Side-chain changes in a nanobody against an HdeA/HdeB family protein

The target is an HdeA/HdeB family protein from Qipengyuania.

Target sequence: MNKSSFSVAALAIASIATSPLAAKESENEKSMRQIAECGYVIYQVEREGIALEYGAETWDSIVSQVSQGTGLEARPYLEMAQAKYKRMERKMGADYTFERLKKRALECNAQL

Starting nanobody sequence: EVQLVESGGGLVQAGGSLRLSCVASGIDIGSNFMAWYRQPPGNERDWVATIIGDFKFYADSVKGRFTVSRDNAKNTLYLQMNSLEPEDTATYYCWDFRTDIWGQGTLVTVSS

Modelled complex:
């Protein structure tokens, strides 16, 4: 029936109350942080008119699929990425920050 | 023609280990974004693990027991399965992001 085994199989609700290991970041959480940062930087670079092999649509799909498969909400990690680069811009200026965004975006696409 | 071929399945006692391989062949098979799924007998295909470059994600049911890895020189995706349980009995499939192609599967049977 449905082809997207990724989305269908991952519809489990994360109704688990709490993890006794909430203080230690899991491998899924570490990886989600990195993937969400990729989604953020790719979007920022693409909106400035730079052509990328894999753009925001691709990375939004990846972030969504990983979020669904792991049960981790993507929004907090995306907000962490935004906060990181907003702080960088305040400290180092817009030109510096944009060069770092571009470098990171290329690194992200190299992972695909 | 792009092909994915799984191997390494078989019969194993509970508590045992197996390593599955997925060999990719064909033009431009350098995708770093691949995943393992499994289909237990009479059930739907379930997500198991994903690798995106250096980032790894695992289903809750296999965390701490299974490890996904990749050898780019051999175009091979691995799934190391430790502490196997009867509920791990399934046909295991690999999937490649770039081609959206699935392998034919390799059967793993875990006896109690």
């Amino acid at each position: 029936m449905n082809k997207s085994s990724f989305s269908v199989a991952a519809l489990a609700i994360a109704s688990i109350a709490t993890s006794p290991l909430a203080a230690k970041e899991s491998e899924n959480e570490k990886s989600m942080r990195q993937i969400a940062e990729c989604g953020y930087v790719i979007y920022q670079v693409e909106r400035e008119g730079i052509a990328l092999e894999y753009g925001a649509e691709t990375w939004d799909s990846i972030v969504s699929q990983v979020s669904q498969g792991t049960g981790l909400e993507a929004r907090p990690y995306l907000e962490m990425a935004q906060a990181k680069y907003k702080r960088m811009e305040r400290k180092m200026g817009a030109d510096y920050t944009f060069e770092r965004l571009k470098k990171r975006a290329l690194e992200c696409n190299a992972q695909l | 023609e792009v092909q994915l071929v799984e191997s390494g399945g078989g019969l194993v006692q509970a508590g045992g280990s197996l390593r599955l391989s997925c060999v990719a062949s064909g033009i431009d098979i350098g995708s770093n974004f691949m995943a393992w799924y499994r289909q237990p007998p009479g059930n739907e295909r379930d997500w198991v693990a994903t690798i995106i470059g250096d980032f790894k994600f695992y289903a809750d049911s296999v965390k701490g027991r299974f490890t996904v890895s990749r050898d780019n020189a051999k175009n091979t995706l691995y799934l190391q399965m430790n502490s196997l349980e009867p509920e791990d009995t399934a046909t295991y499939y690999c999937w490649d992001f770039r081609t959206d192609i699935w392998g034919q599967g390799t059967l793993v049977t875990v006896s109690s």

All structures and effects on binding described here are computed, and only experiments could confirm them.

The first trial makes T50->V in the binder's CDR2, where threonine has no lasting contact with the target. The change is predicted to strengthen binding, and this design becomes the incumbent, the one on which further changes are made. Valine makes no steady contact either, but binder N32 and I52 now meet target Q111 in place of binder D54 and F55, and binder K56 reaches target E27. The benefit is probably indirect.

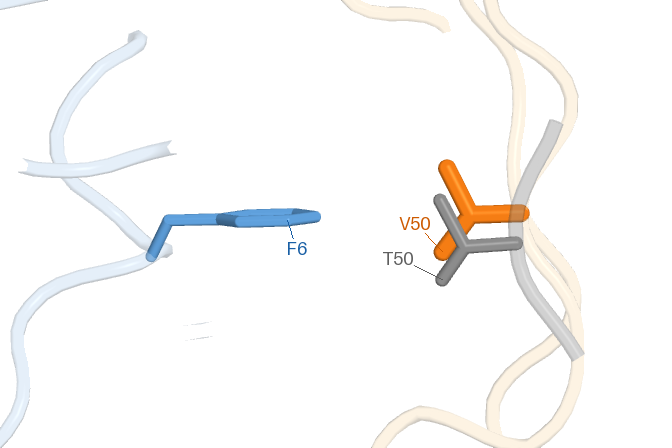
T50->V is shown with target F6, with the old side chain gray, the new one orange and the target blue. These views use one predicted model apiece and draw its polar contacts as dashes; the discussion ignores those that don't recur across predictions.

K56->T shortens a CDR2 lysine that rests against target E27 and hydrogen bonds through its backbone to target S31. Binding is predicted to weaken, so lysine stays. Threonine keeps the backbone bond and even hydrogen bonds to target E27, which suggests that a long, positive side chain serves better beside this acid than a short hydroxyl.

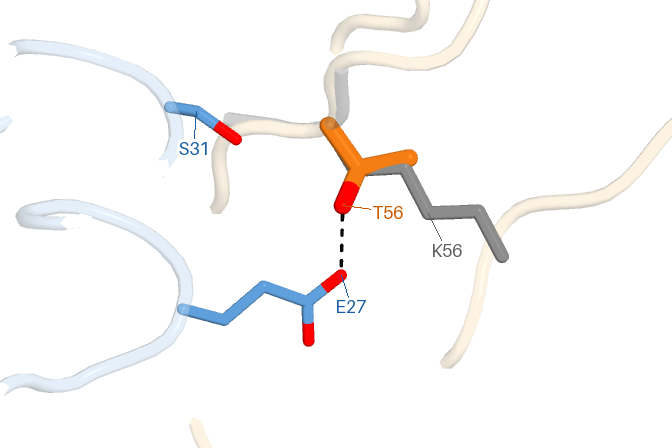
K56->T is shown with target E27 and S31.

F57Y pairs with a CDR3 change in F57->Y/W95->I. The CDR2 phenylalanine lies against target S31, M32, I35, V66 and T70, while the tryptophan has no regular target partner. The pair is predicted to weaken binding greatly and is dropped. No reliable pose emerges. A hydroxyl may suit that largely nonpolar patch poorly, or the tryptophan may support the binder's fold.

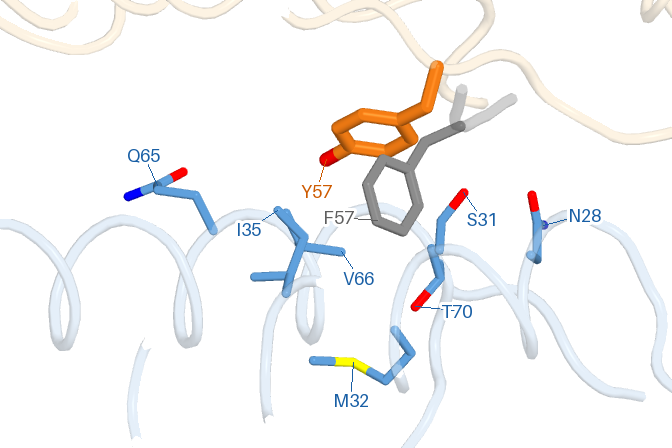
F57->Y is shown among target S31, M32, I35, V66 and T70.

R98->K alters a CDR3 arginine that leans on target L112 and hydrogen bonds to its backbone. Predicted binding is about the same, and arginine is retained. Lysine only grazes target Y54 and L112, so the shared positive charge may matter more than the hydrogen bond.

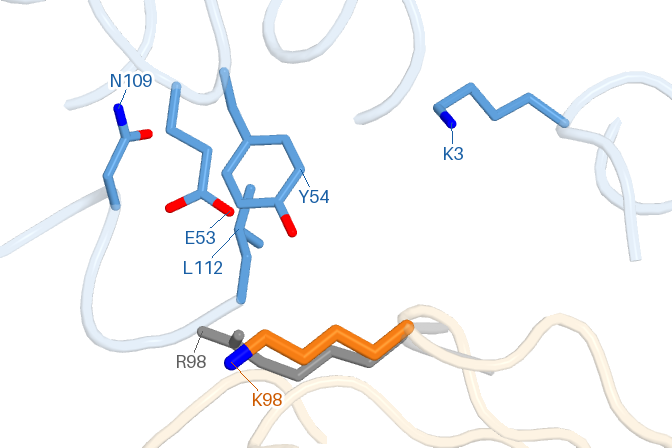
R98->K is shown with target E53, Y54 and L112.

F57->L removes the CDR2 ring that spans target S31, M32, I35, V66 and T70. This is predicted to strengthen binding, and leucine joins the incumbent. It keeps target S31, V66 and T70, while binder N32 loses its contacts with target A110 and Q111. The contacts do not explain the gain, though a smaller aliphatic group may fit these helices more easily.

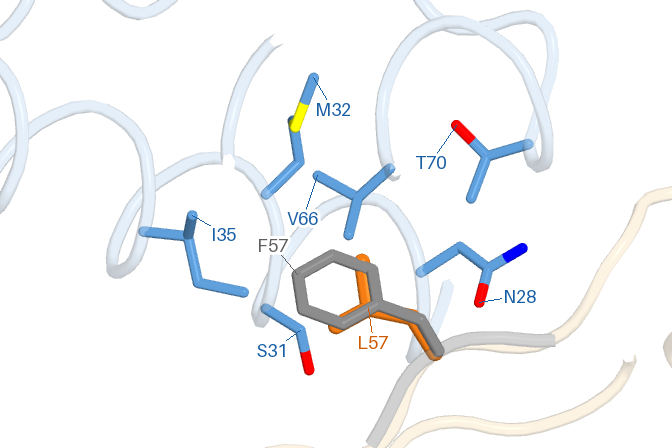
F57->L is shown among target S31, M32, I35, V66 and T70.

R98->G strips away the CDR3 side chain that bonds to the backbone of target L112. Glycine is predicted to weaken binding and is not kept. Only a faint contact with target K3 is seen. Lost charge or a looser loop could be responsible.

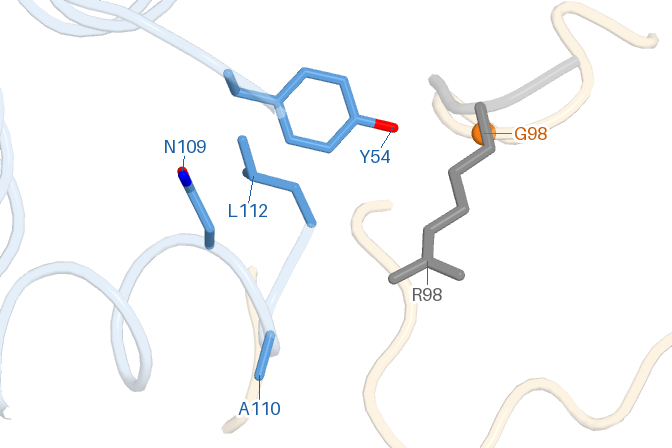
R98->G is shown with target Y54, A110 and L112.

R98->K is then tried on the incumbent carrying L57, again replacing the arginine bonded to target L112. Predicted binding hardly moves, and the incumbent stands. Lysine just brushes target Y54 and L112, so its contrast with glycine is consistent with a role for charge.

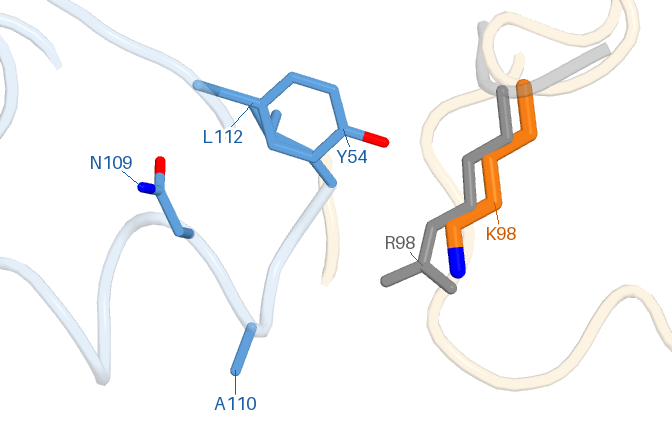
R98->K is shown with target Y54, N109 and L112.

F97->W enlarges a CDR3 ring that sits against target Y54, T58 and L112. The prediction is essentially unchanged, and phenylalanine stays. Tryptophan has the same partners. Elsewhere, new contacts with target Q111 may offset those lost at target Q65, V66 and I35.

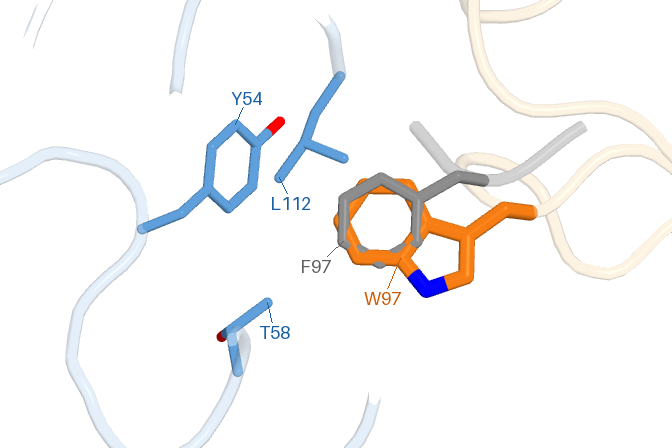
F97->W is shown against target Y54, T58 and L112.

S31->N changes the binder's own S31, a CDR1 residue in marginal contact with target A110 and Q111. No appreciable effect on binding is predicted, and the change is set aside. Asparagine merely skims target Q111, as might be expected at the rim of an interface.

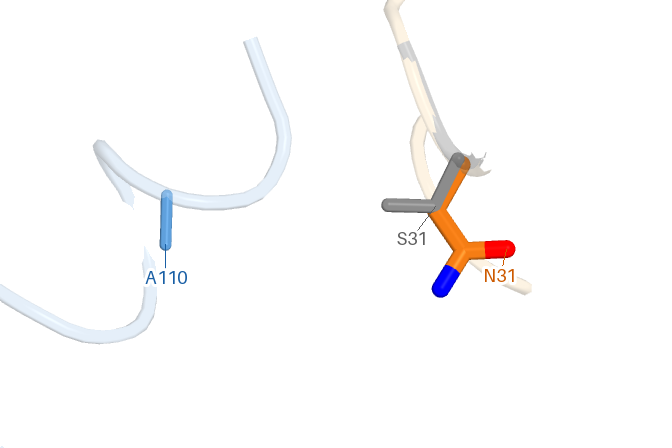
Binder S31->N is shown with target A110.

K56->N/R98->W replaces the CDR2 lysine beside target E27 and the CDR3 arginine bonded to target L112. Together they are predicted to weaken binding sharply, and neither is kept. Asparagine retains the backbone bond to target S31 but leaves E27, while tryptophan covers target Y54, T58 and L112. Binder W47, in the framework, loses target Q65 and V66. Removing both positive charges is a plausible cause, but the cost cannot be divided between them.

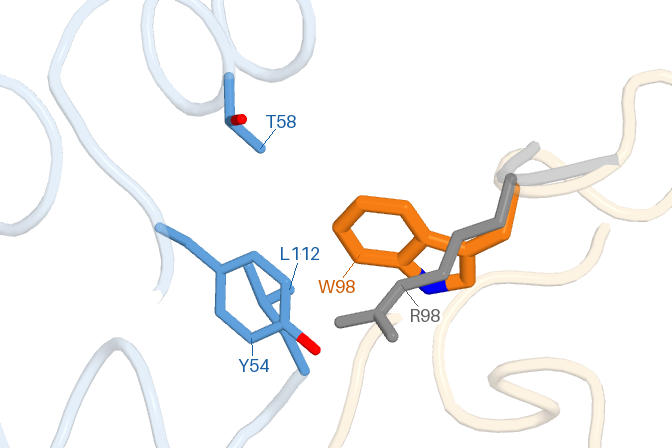
R98->W is shown with target Y54, T58 and L112, with the old binder laid onto the new pose.

S31->T/F33->W acts on CDR1. The serine lies loosely by target A110 and Q111, while the phenylalanine presses on target I62 and L112 and shares a backbone hydrogen bond with target Q111. The pair is predicted to weaken binding by a wide margin and is discarded. Threonine bonds to the backbone of target A110, and tryptophan keeps the packing but loses the backbone bond. Binder W47 also loses its bond to target Q65. The larger ring may shift the binder, although neither change is tested alone.

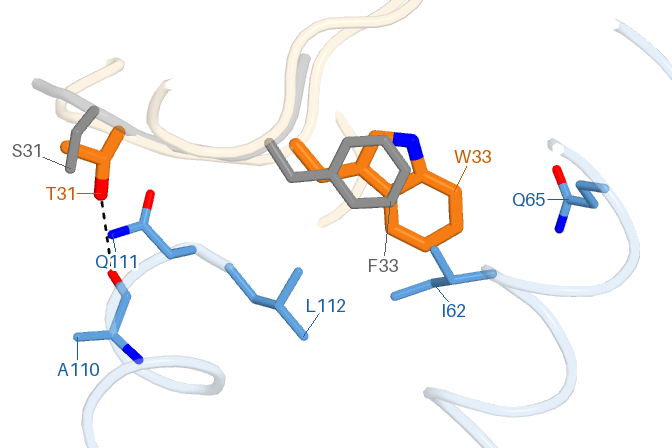
Binder S31->T/F33->W is shown with target I62, A110, Q111 and L112.

N32->V/G53->Y changes a CDR1 asparagine that lightly touches target Q111 and L112, and a CDR2 glycine just within reach of target Q111. Binding is predicted to weaken severely, so the incumbent remains. With no dependable pose, contacts offer no explanation. Tyrosine may lack room where glycine fits, or valine may disturb CDR1.

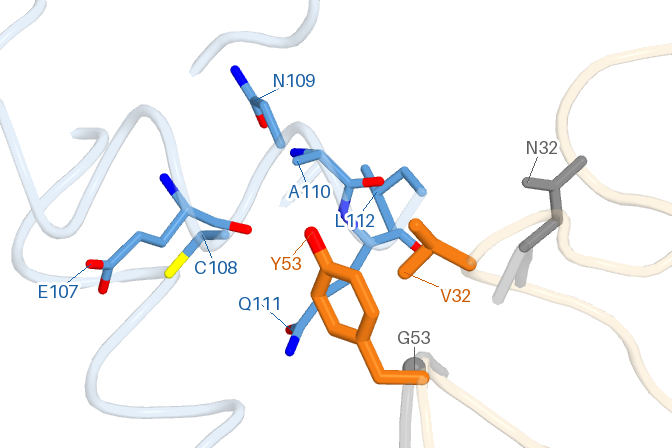
N32->V/G53->Y is shown near target Q111 and L112, with the variant laid onto the earlier design's pose.

K56->R returns to the CDR2 lysine that contacts target E27 and S31. The result is a predicted tie, and lysine is kept. Arginine reproduces both the packing and the backbone bond, supporting the idea that length and positive charge count here.

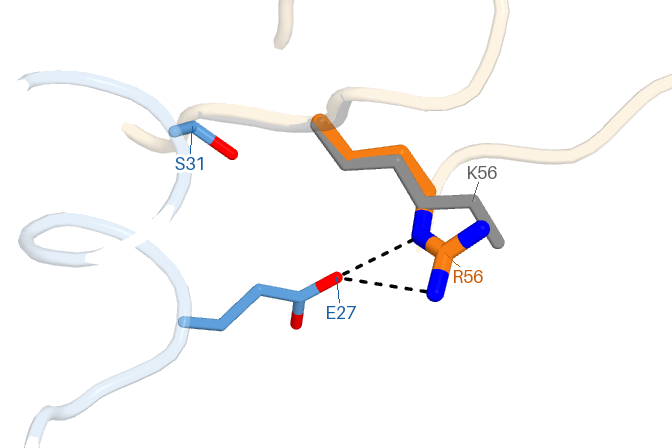
K56->R is shown with target E27 and S31.

Y58->N replaces a CDR2 tyrosine whose backbone hydrogen bonds to target N28. Predicted binding holds level, and the change is not adopted. The bond survives, presumably because it needs no particular side chain, and binder D60 gains a contact with target T70.

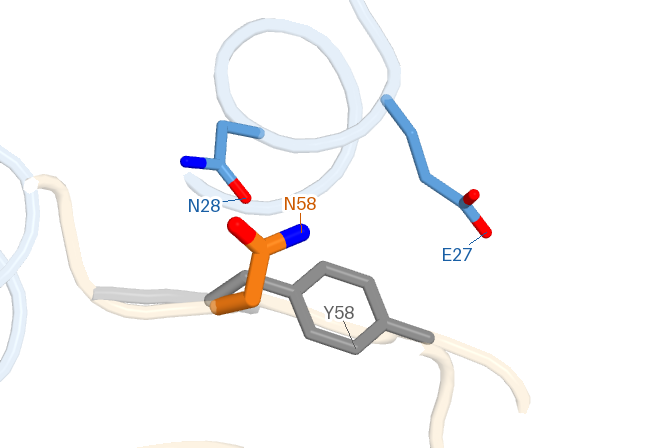
Y58->N is shown with target E27 and N28.

R98->M puts a long, neutral side chain in place of the CDR3 arginine bonded to target L112. Methionine is predicted to weaken binding greatly and is rejected. It scarcely reaches target Y54 and L112, while binder W47 loses target Q65 and V66 and binder I52 loses target I35. Lysine makes equally faint contacts yet is tolerated, so charge is the likely difference.

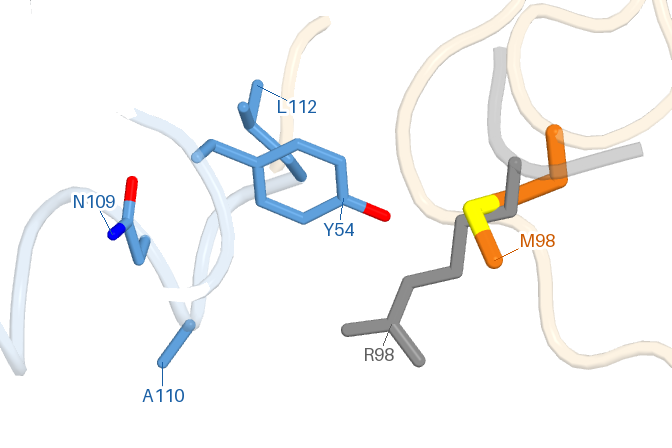
R98->M is shown with target Y54, A110 and L112.

F33->N/F97->Y alters the CDR1 ring on target I62 and L112 and the CDR3 ring on target Y54, T58 and L112. This combination is predicted to weaken binding substantially and is dropped. The binder adopts a different pose, with asparagine on target Q65 and tyrosine on target Q65 and Q68. The nonpolar contacts around target L112 probably help to fix its orientation.

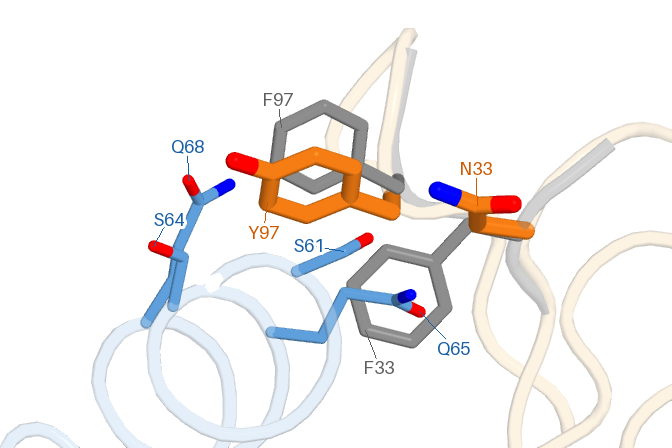
F33->N/F97->Y is shown with target Q65 and Q68, with the old binder laid onto the new pose.

F55->H makes a CDR2 ring more polar where it meets target S31 and Q34. Little difference in binding is predicted, leaving the incumbent in place. Histidine keeps both partners, which suggests that these polar residues do not need a hydrophobic neighbour.

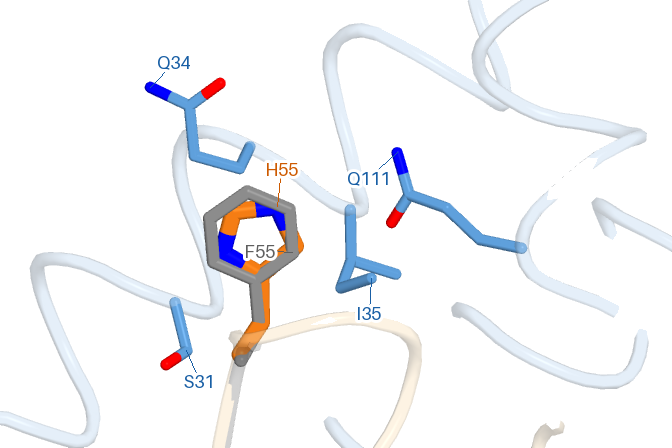
F55->H is shown with target S31, Q34 and I35.

S31->N/F55->N changes the CDR1 serine near target A110 and Q111, along with the CDR2 phenylalanine on target S31 and Q34. The pair is predicted to strengthen binding, and both enter the incumbent. Binder N31 only grazes target Q111, whereas binder N55 keeps target S31 and Q34 and adds I35. Because S31->N alone makes little difference, the gain probably depends on N55, whose compact amide may settle closer to the helix.

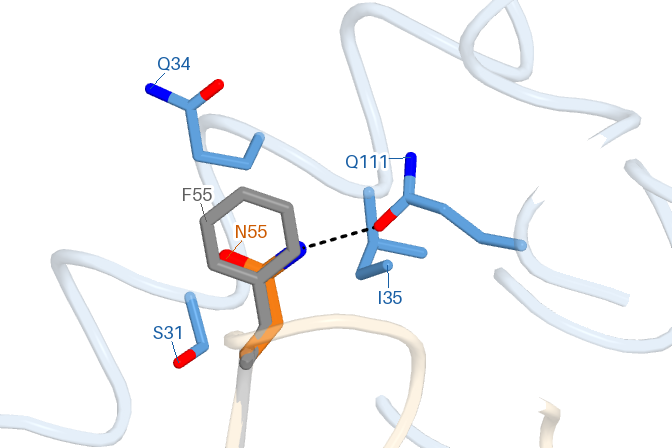
F55->N is shown with target S31, Q34 and I35.

N55->R puts a long, charged group at the CDR2 position that now touches target S31, Q34 and I35. Binding is predicted to weaken, and asparagine stays. Arginine contacts and hydrogen bonds to target Q34 but gives up target S31 and I35, so a close fit seems worth more than the added bond.

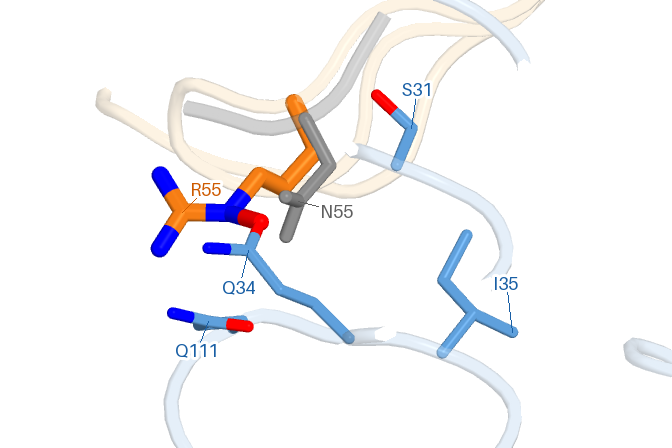
N55->R is shown with target S31, Q34, I35 and Q111.

The best design overall carries S31->N/T50->V/F55->N/F57->L. These changes are predicted to strengthen binding greatly over the start, and the interface is modelled with confidence.

Final sequence: EVQLVESGGGLVQAGGSLRLSCVASGIDIGNNFMAWYRQPPGNERDWVAVIIGDNKLYADSVKGRFTVSRDNAKNTLYLQMNSLEPEDTATYYCWDFRTDIWGQGTLVTVSS

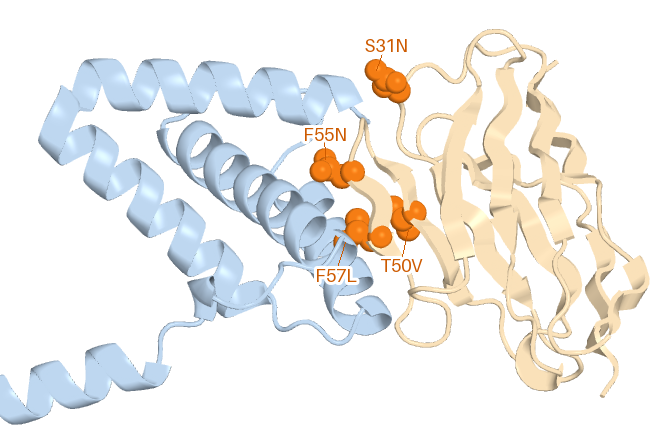
The final complex is shown with the target pale blue, the binder pale orange and the side chains that differ from the start as orange spheres.

Against this target, the predictions favor a binder with aromatic F33 and F97 around target L112, reaching target I62, Y54 and T58, with tryptophan also tolerated at binder position 97. In CDR2 they favor leucine at 57 against target S31, M32, V66 and T70, a compact asparagine at 55 beside target Q34, and valine at 50 away from direct contact. Binder I52 on target I35 and binder W47 on target Q65, V66 and G69 complete the packing, though neither is varied. Binder Y58 and D60 add backbone bonds to target N28 and G69, respectively.

The predictions also favor lysine or arginine at binder position 56, beside target E27, and at 98, near the target's C-terminal L112. They argue against neutral replacements at those positions and against arginine at 55. With less certainty, because the evidence comes from paired changes, they also discourage tryptophan or asparagine at binder position 33 and tyrosine at 53 or 57.